Scientist: The surface this minibinder covers is a stretch of strands and loops where hydrophobic side chains lie among arginines. It belongs to a septal ring lytic transglycosylase RlpA family protein from Solirubrobacterales, possibly just one domain.

The target sequence: MRLQIQRGHRWVTIDRDRTDARGRYALRGRLRQPTSARARVKTSSGATRVVGRLNVYRRALASWYGPGLFGNKLGCGGTLTTGSIGVANKHLPCGSKVTLRHRGRVLRVRVIDRGPYVGGREYDLTAATARKLGFSGHGPIQATR

The 63-residue starting binder: MKIIIKNADGEEEEYEIISFSLELVDGKVILRLDAPPEGSPDPSDRERVEIPLTEETEIQLFN

Colleague: The binder's fifth strand pairs with the target backbone from Arg53 to Tyr57, while its second and third strands cover target Leu27, Val41 and Val51. All structures and binding effects here are computed predictions, not laboratory measurements. Each mutant is built from, and compared with, the best so far, the working design.

Scientist: What does Gly27Tyr do, in a binder loop?

Colleague: It is expected to reduce affinity sharply. Gly27 makes a backbone hydrogen bond to target Arg49, and with tyrosine no reliable complex emerges. The loop may need glycine's flexibility.

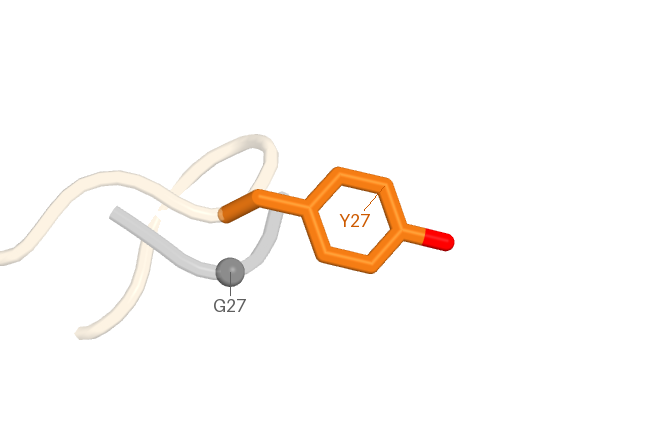
Gly27Tyr, old side chain gray and new orange, with no target residue (blue in close-ups) near enough to draw. Dashes in these pictures mark polar contacts in a single prediction; the description keeps to bonds found in a majority of the models.

Scientist: And Leu53Tyr, in another loop?

Colleague: A large reduction in affinity is expected. Leu53 rests against target Val51, whereas the mutant has no dependable placement. Perhaps the larger, hydroxyl-bearing ring fits that hydrophobic spot poorly.

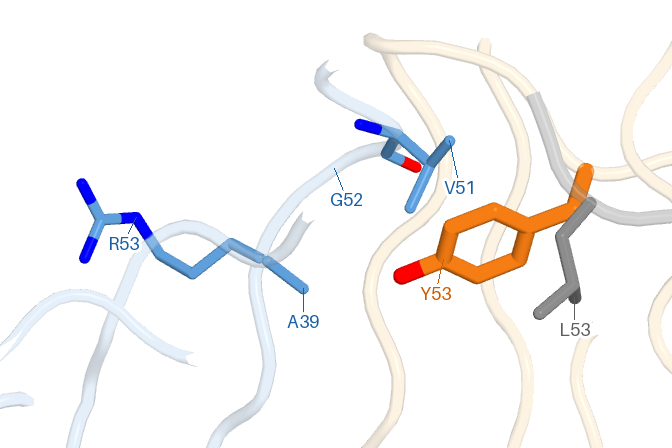
Leu53Tyr beside target Ala39, Val51, Gly52 and Arg53.

Scientist: What about Glu55Pro, nearby?

Colleague: That is expected to reduce affinity. Both residues touch target Val50, so the contacts don't explain it, though proline might constrain the loop.

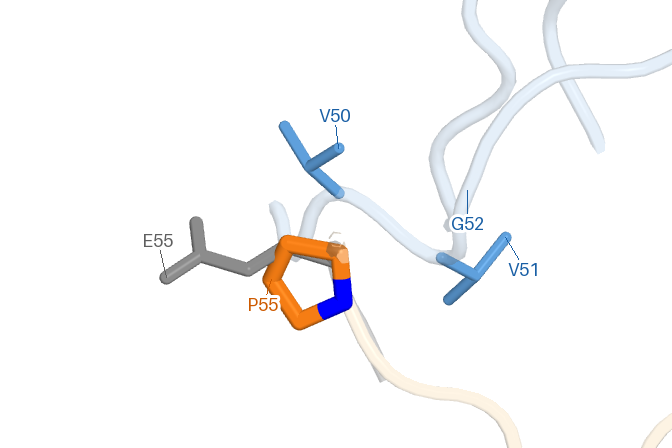
Glu55Pro with target Val50, Val51 and Gly52.

Scientist: Does Glu23Asp, in the second strand, matter?

Colleague: It is expected to reduce affinity greatly. Glu23 lies against target Arg24; aspartate leaves the binding mode uncertain. The charge is unchanged, so holding it closer to the backbone may be the problem.

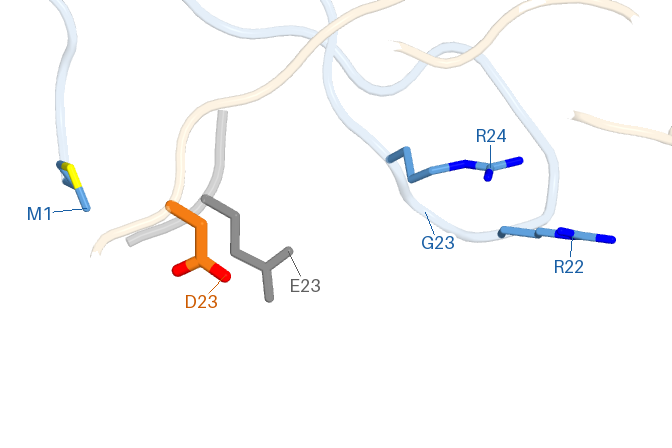
Glu23Asp near target Met1, Arg22 and Arg24.

Scientist: How about Leu22Glu, Val29Asp and Ile59Arg, across three strands?

Colleague: Expected affinity falls steeply, with no convincing complex. The original residues cover target Leu27, Val41, Val51 and Leu54. Burying charges there is probably costly, but no single change can be blamed.

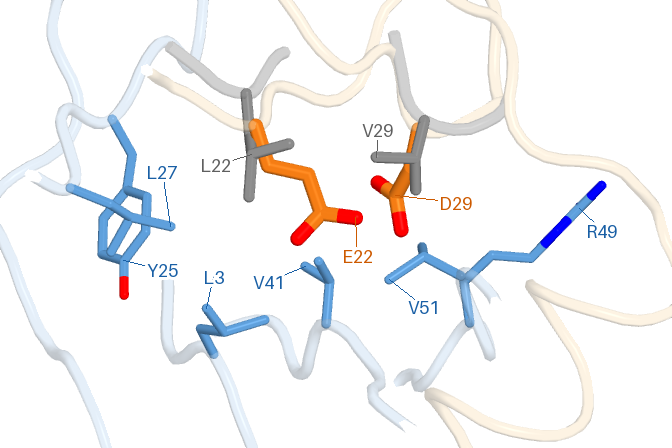
Leu22Glu and Val29Asp on the earlier pose, with target Leu27, Val41 and Val51.

Scientist: Phe20Ile, Val29Phe, Glu55Tyr and Gln60Met together?

Colleague: They are expected to reduce affinity severely, and the binder's position becomes unclear. Phenylalanine may crowd Val29's site among target Val41, Arg49 and Val51, while methionine cannot reproduce Gln60's hydrogen bonds to target Asn55 and Tyr57.

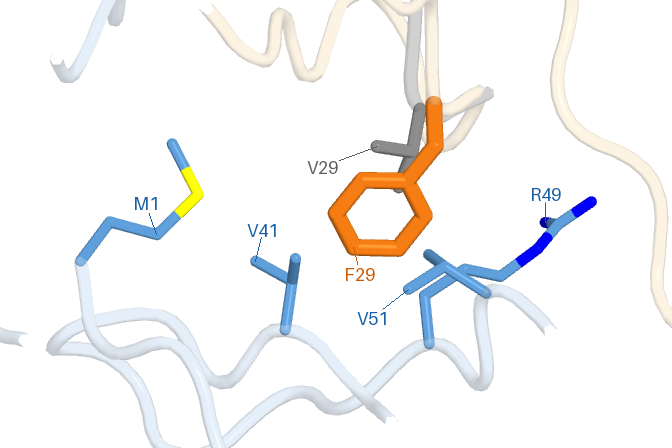
Val29Phe on the earlier pose, with target Val41, Arg49 and Val51.

Scientist: And Phe20Val, Ser21Leu, Gly27Tyr and Gln60Lys?

Colleague: Much lower affinity is expected, without a trustworthy arrangement. Valine offers less surface than Phe20 for target Leu27 and Leu31, but Gly27Tyr, already damaging alone, could suffice.

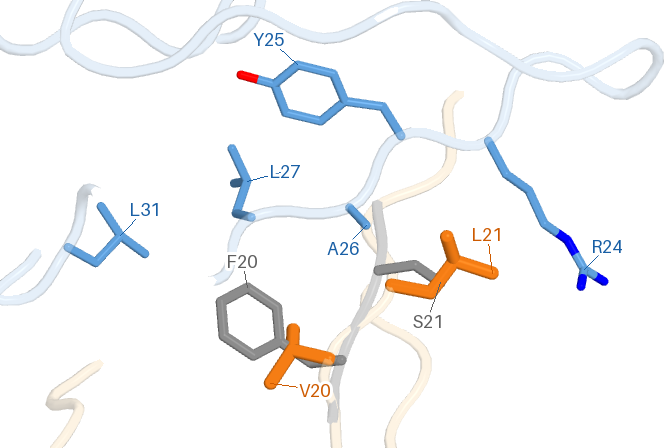
Phe20Val and Ser21Leu on the earlier pose, with target Tyr25, Leu27 and Leu31.

Scientist: What happens with Glu23Ala?

Colleague: It is expected to enhance affinity, and this mutant becomes the working design. Alanine gives up target Arg24 and just grazes target Met1. Binder Arg48 also no longer sits near target Arg24, so reduced repulsion may contribute.

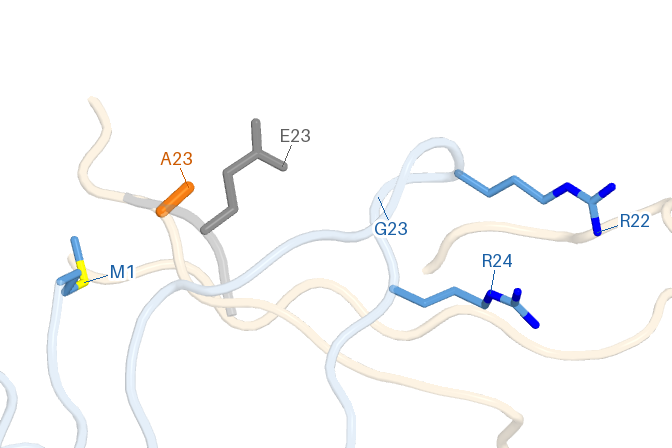
Glu23Ala near target Met1, Arg22 and Arg24.

Scientist: What of Phe20Ile, Leu24Pro, Glu55Val and Leu61Tyr?

Colleague: The set is expected to reduce affinity greatly. Ile20 loses target Leu27 and Leu31. Tyr61 keeps the backbone pairing but trades target Leu54 for Leu31. Pro24 meets target Met1 yet, lacking an amide hydrogen, may weaken its own strand.

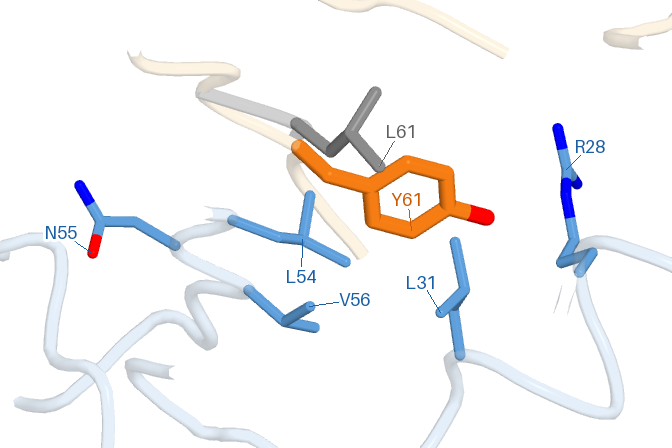
Leu61Tyr among target Leu31, Leu54 and Val56.

Scientist: Ala23Trp with Ile59Arg and Gln60Trp?

Colleague: A steep drop in affinity is expected, and no clear docking remains. Ile59 and Gln60 normally engage target Arg53 to Tyr57; added charge and bulk could disturb that strand pairing.

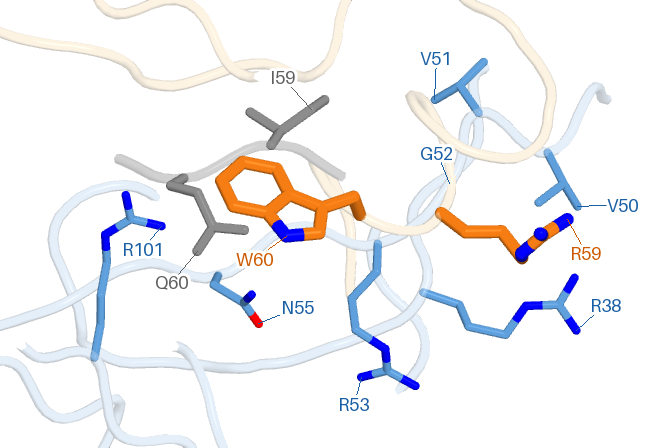
Gln60Trp and Ile59Arg on the earlier pose, with target Arg53, Asn55 and Arg101.

Scientist: How does Phe20Lys fare alone?

Colleague: Expected affinity is about unchanged, so the working design stays. Lysine retains target Leu27, loses Leu31 and forms a salt bridge with target Asp15, while binder Glu58 picks up target Arg53 and Asn55. Gains and losses may cancel.

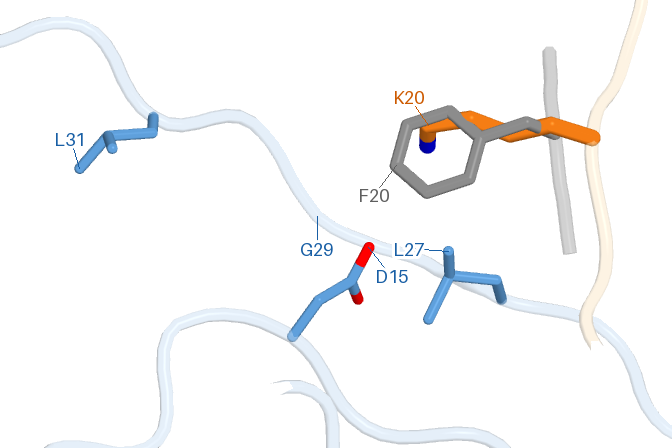
Phe20Lys with target Asp15, Leu27 and Leu31.

Scientist: And Leu24Tyr, Glu55Phe and Ile59Arg?

Colleague: Together they are expected to reduce affinity strongly, leaving the complex unresolved. Leu24 only skims the target, whereas Glu55 and Ile59 contact target Val50 and Leu54. Arginine may again suit that leucine poorly.

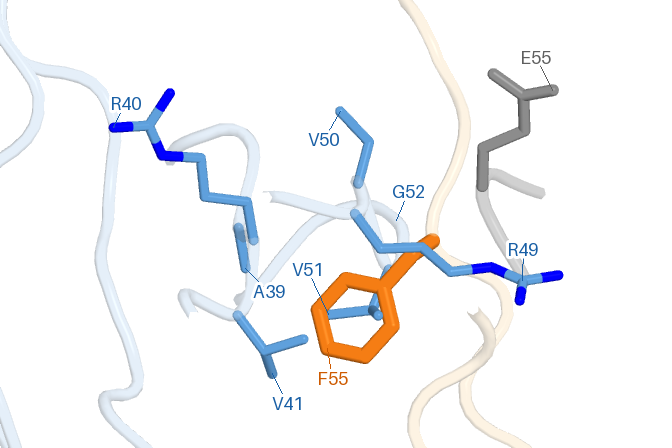
Glu55Phe on the earlier pose, with target Arg49, Val50 and Val51.

Scientist: What about Leu22Met, Glu55Pro and Ile59Arg?

Colleague: Affinity is expected to fall markedly, with no credible placement. Leu22 touches target Leu3 in the working design, but methionine's effect is inseparable from the already unfavorable proline and the added charge.

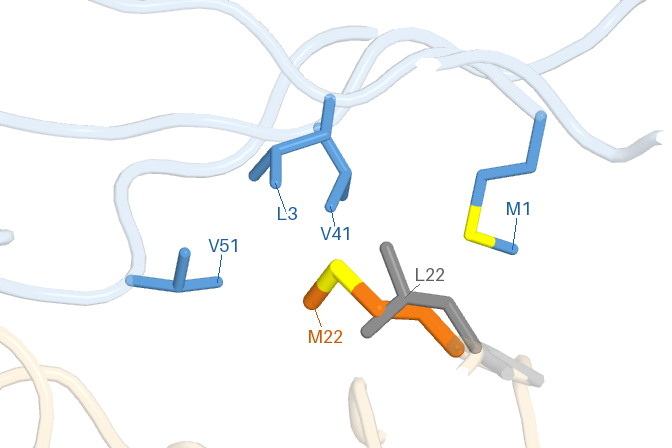
Leu22Met on the earlier pose, with target Leu3, Val41 and Val51.

Scientist: And Glu55Phe by itself?

Colleague: That alone is expected to reduce affinity sharply. Glutamate's contact with target Val50 gives way to an uncertain complex. Apparently a hydrophobic neighbor doesn't guarantee that an aromatic ring fits.

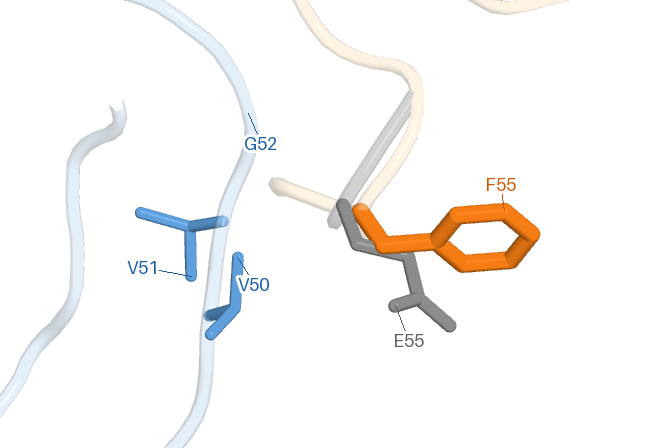
Glu55Phe beside target Val50, Val51 and Gly52.

Scientist: What follows from Ser19Gly, Phe20Leu, Asp34Glu and Gln60Asp?

Colleague: Enhanced affinity is expected, and all four enter the working design. Asp60 loses the hydrogen bond to target Tyr57, keeps the one to Asn55 and gains a salt bridge with target Arg101. Binder Glu58 also pairs with target Arg108. Leu20 only brushes target Leu27, and Gly19 and Glu34 make no lasting contact. Charge pairing plausibly helps, though no change is isolated.

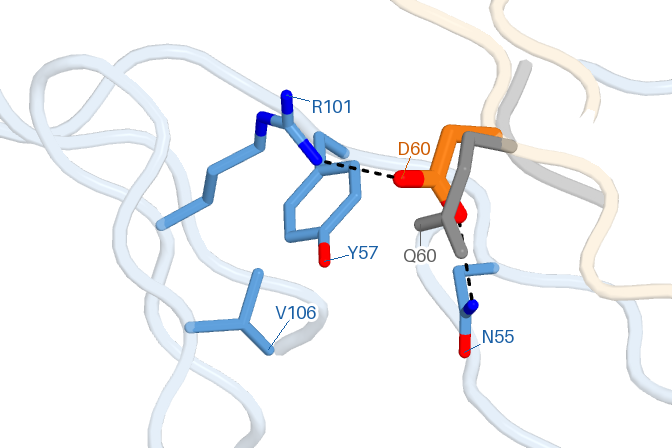
Gln60Asp with target Asn55, Tyr57 and Arg101.

Scientist: Ile5Val, in the first strand?

Colleague: It is expected to leave affinity essentially the same and isn't kept. Neither residue steadily touches the target, although binder Glu58 loses its bridge to target Arg108.

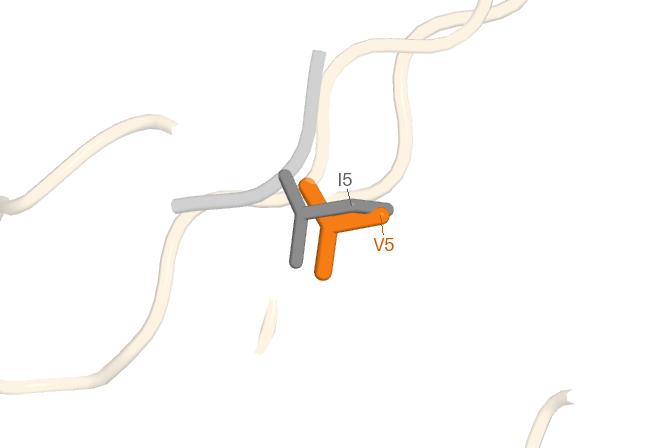
Ile5Val, with no target residue near enough to draw.

Scientist: How about Ile4Asn, Glu55Asp and Glu58Thr?

Colleague: This mutant is expected to enhance affinity and becomes the working design. Asn4 still grazes target Arg101, Asp55 keeps target Val50, and Thr58 sheds glutamate's hydrogen bond and salt bridge. The benefit may arise elsewhere: binder Met1 meets target Arg32, binder Ile17 meets target Leu27, and binder Leu20 pairs backbones with target Tyr25. Which change is responsible is unclear.

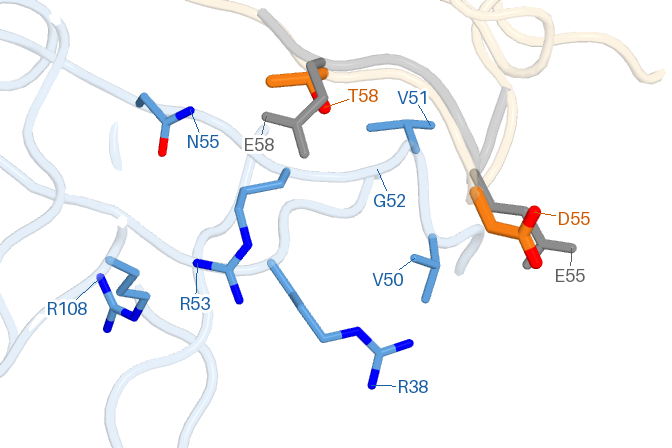
Glu55Asp and Glu58Thr with target Val50, Arg53, Asn55 and Arg108.

Scientist: And Ile17Asn, Ile18Thr, Ser21Asn and Leu61Arg?

Colleague: They are expected to reduce affinity. Asn17 and Thr18 let go of target Leu27, and Asn21 leaves target Arg24. Arg61 keeps the backbone pairing but loses target Leu54 and approaches target Arg32. Lost packing and repulsion probably both count.

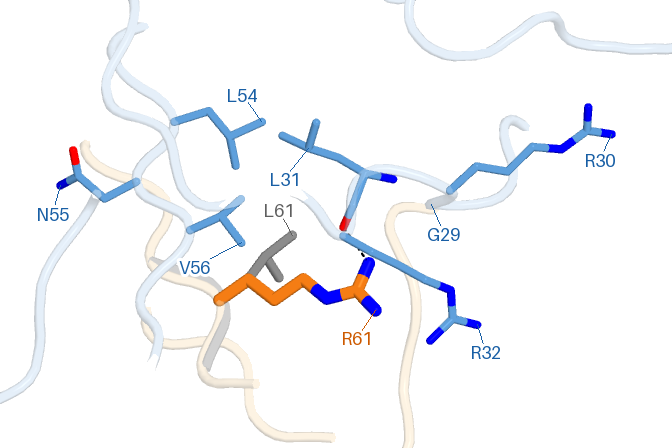
Leu61Arg near target Arg32, Leu54 and Val56.

Scientist: What do Met1Gln, Gly27Glu, Ile59His and Asp60Lys do?

Colleague: A large loss of affinity is expected, with no well-defined complex. They replace the loop glycine and side chains covering target Leu27 and Leu54, and reverse the charge facing target Arg101. Any of these could contribute.

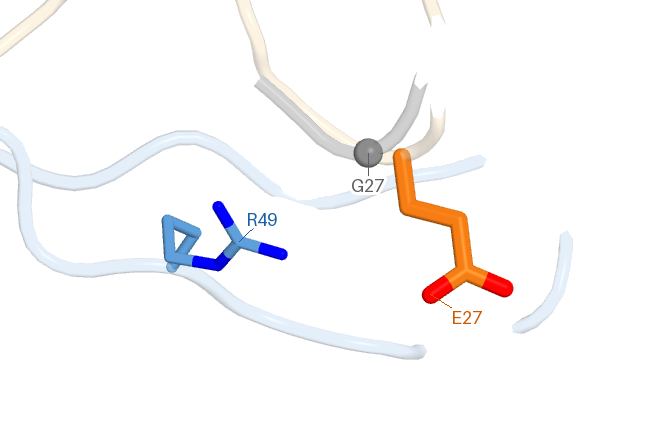
Gly27Glu on the earlier pose, with target Arg49.

Scientist: Which design is best overall?

Colleague: The one carrying Ile4Asn, Ser19Gly, Phe20Leu, Glu23Ala, Asp34Glu, Glu55Asp, Glu58Thr and Gln60Asp. Together these are expected to enhance affinity greatly over the start. Its interface is confidently predicted and includes a salt bridge from binder Glu34 to target Arg24.

Its sequence: MKINIKNADGEEEEYEIIGLSLALVDGKVILRLEAPPEGSPDPSDRERVEIPLTDETTIDLFN

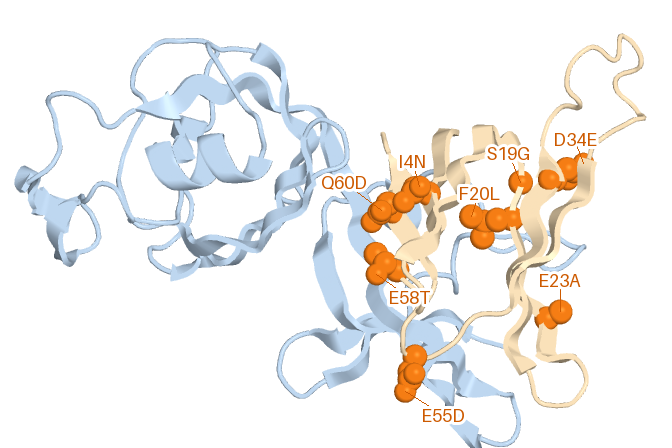
The final complex, target pale blue and binder pale orange, with side chains that differ from the start as orange spheres.

Scientist: So what does this target want from a binder?

Colleague: The predictions favor backbone pairing along target Gly52 to Tyr57, through binder Thr54, Thr57, Ile59, Leu61 and Asn63. Aliphatic side chains at binder positions 29, 53, 59 and 61 cover the target's valines and Leu54, while binder Ile17 and Leu20 cover target Leu27, though position 20 tolerates lysine. Acidic binder residues at 12, 34 and 60 complement target arginines.

Within the binder, they also favor glycine at 27, alanine at 23 and an acidic residue at 55. They disfavor tyrosine at 27 or 53, aspartate at 23, and proline or phenylalanine at 55. Positive charge at 59 to 61 also looks worth avoiding, although that evidence comes only from combined changes.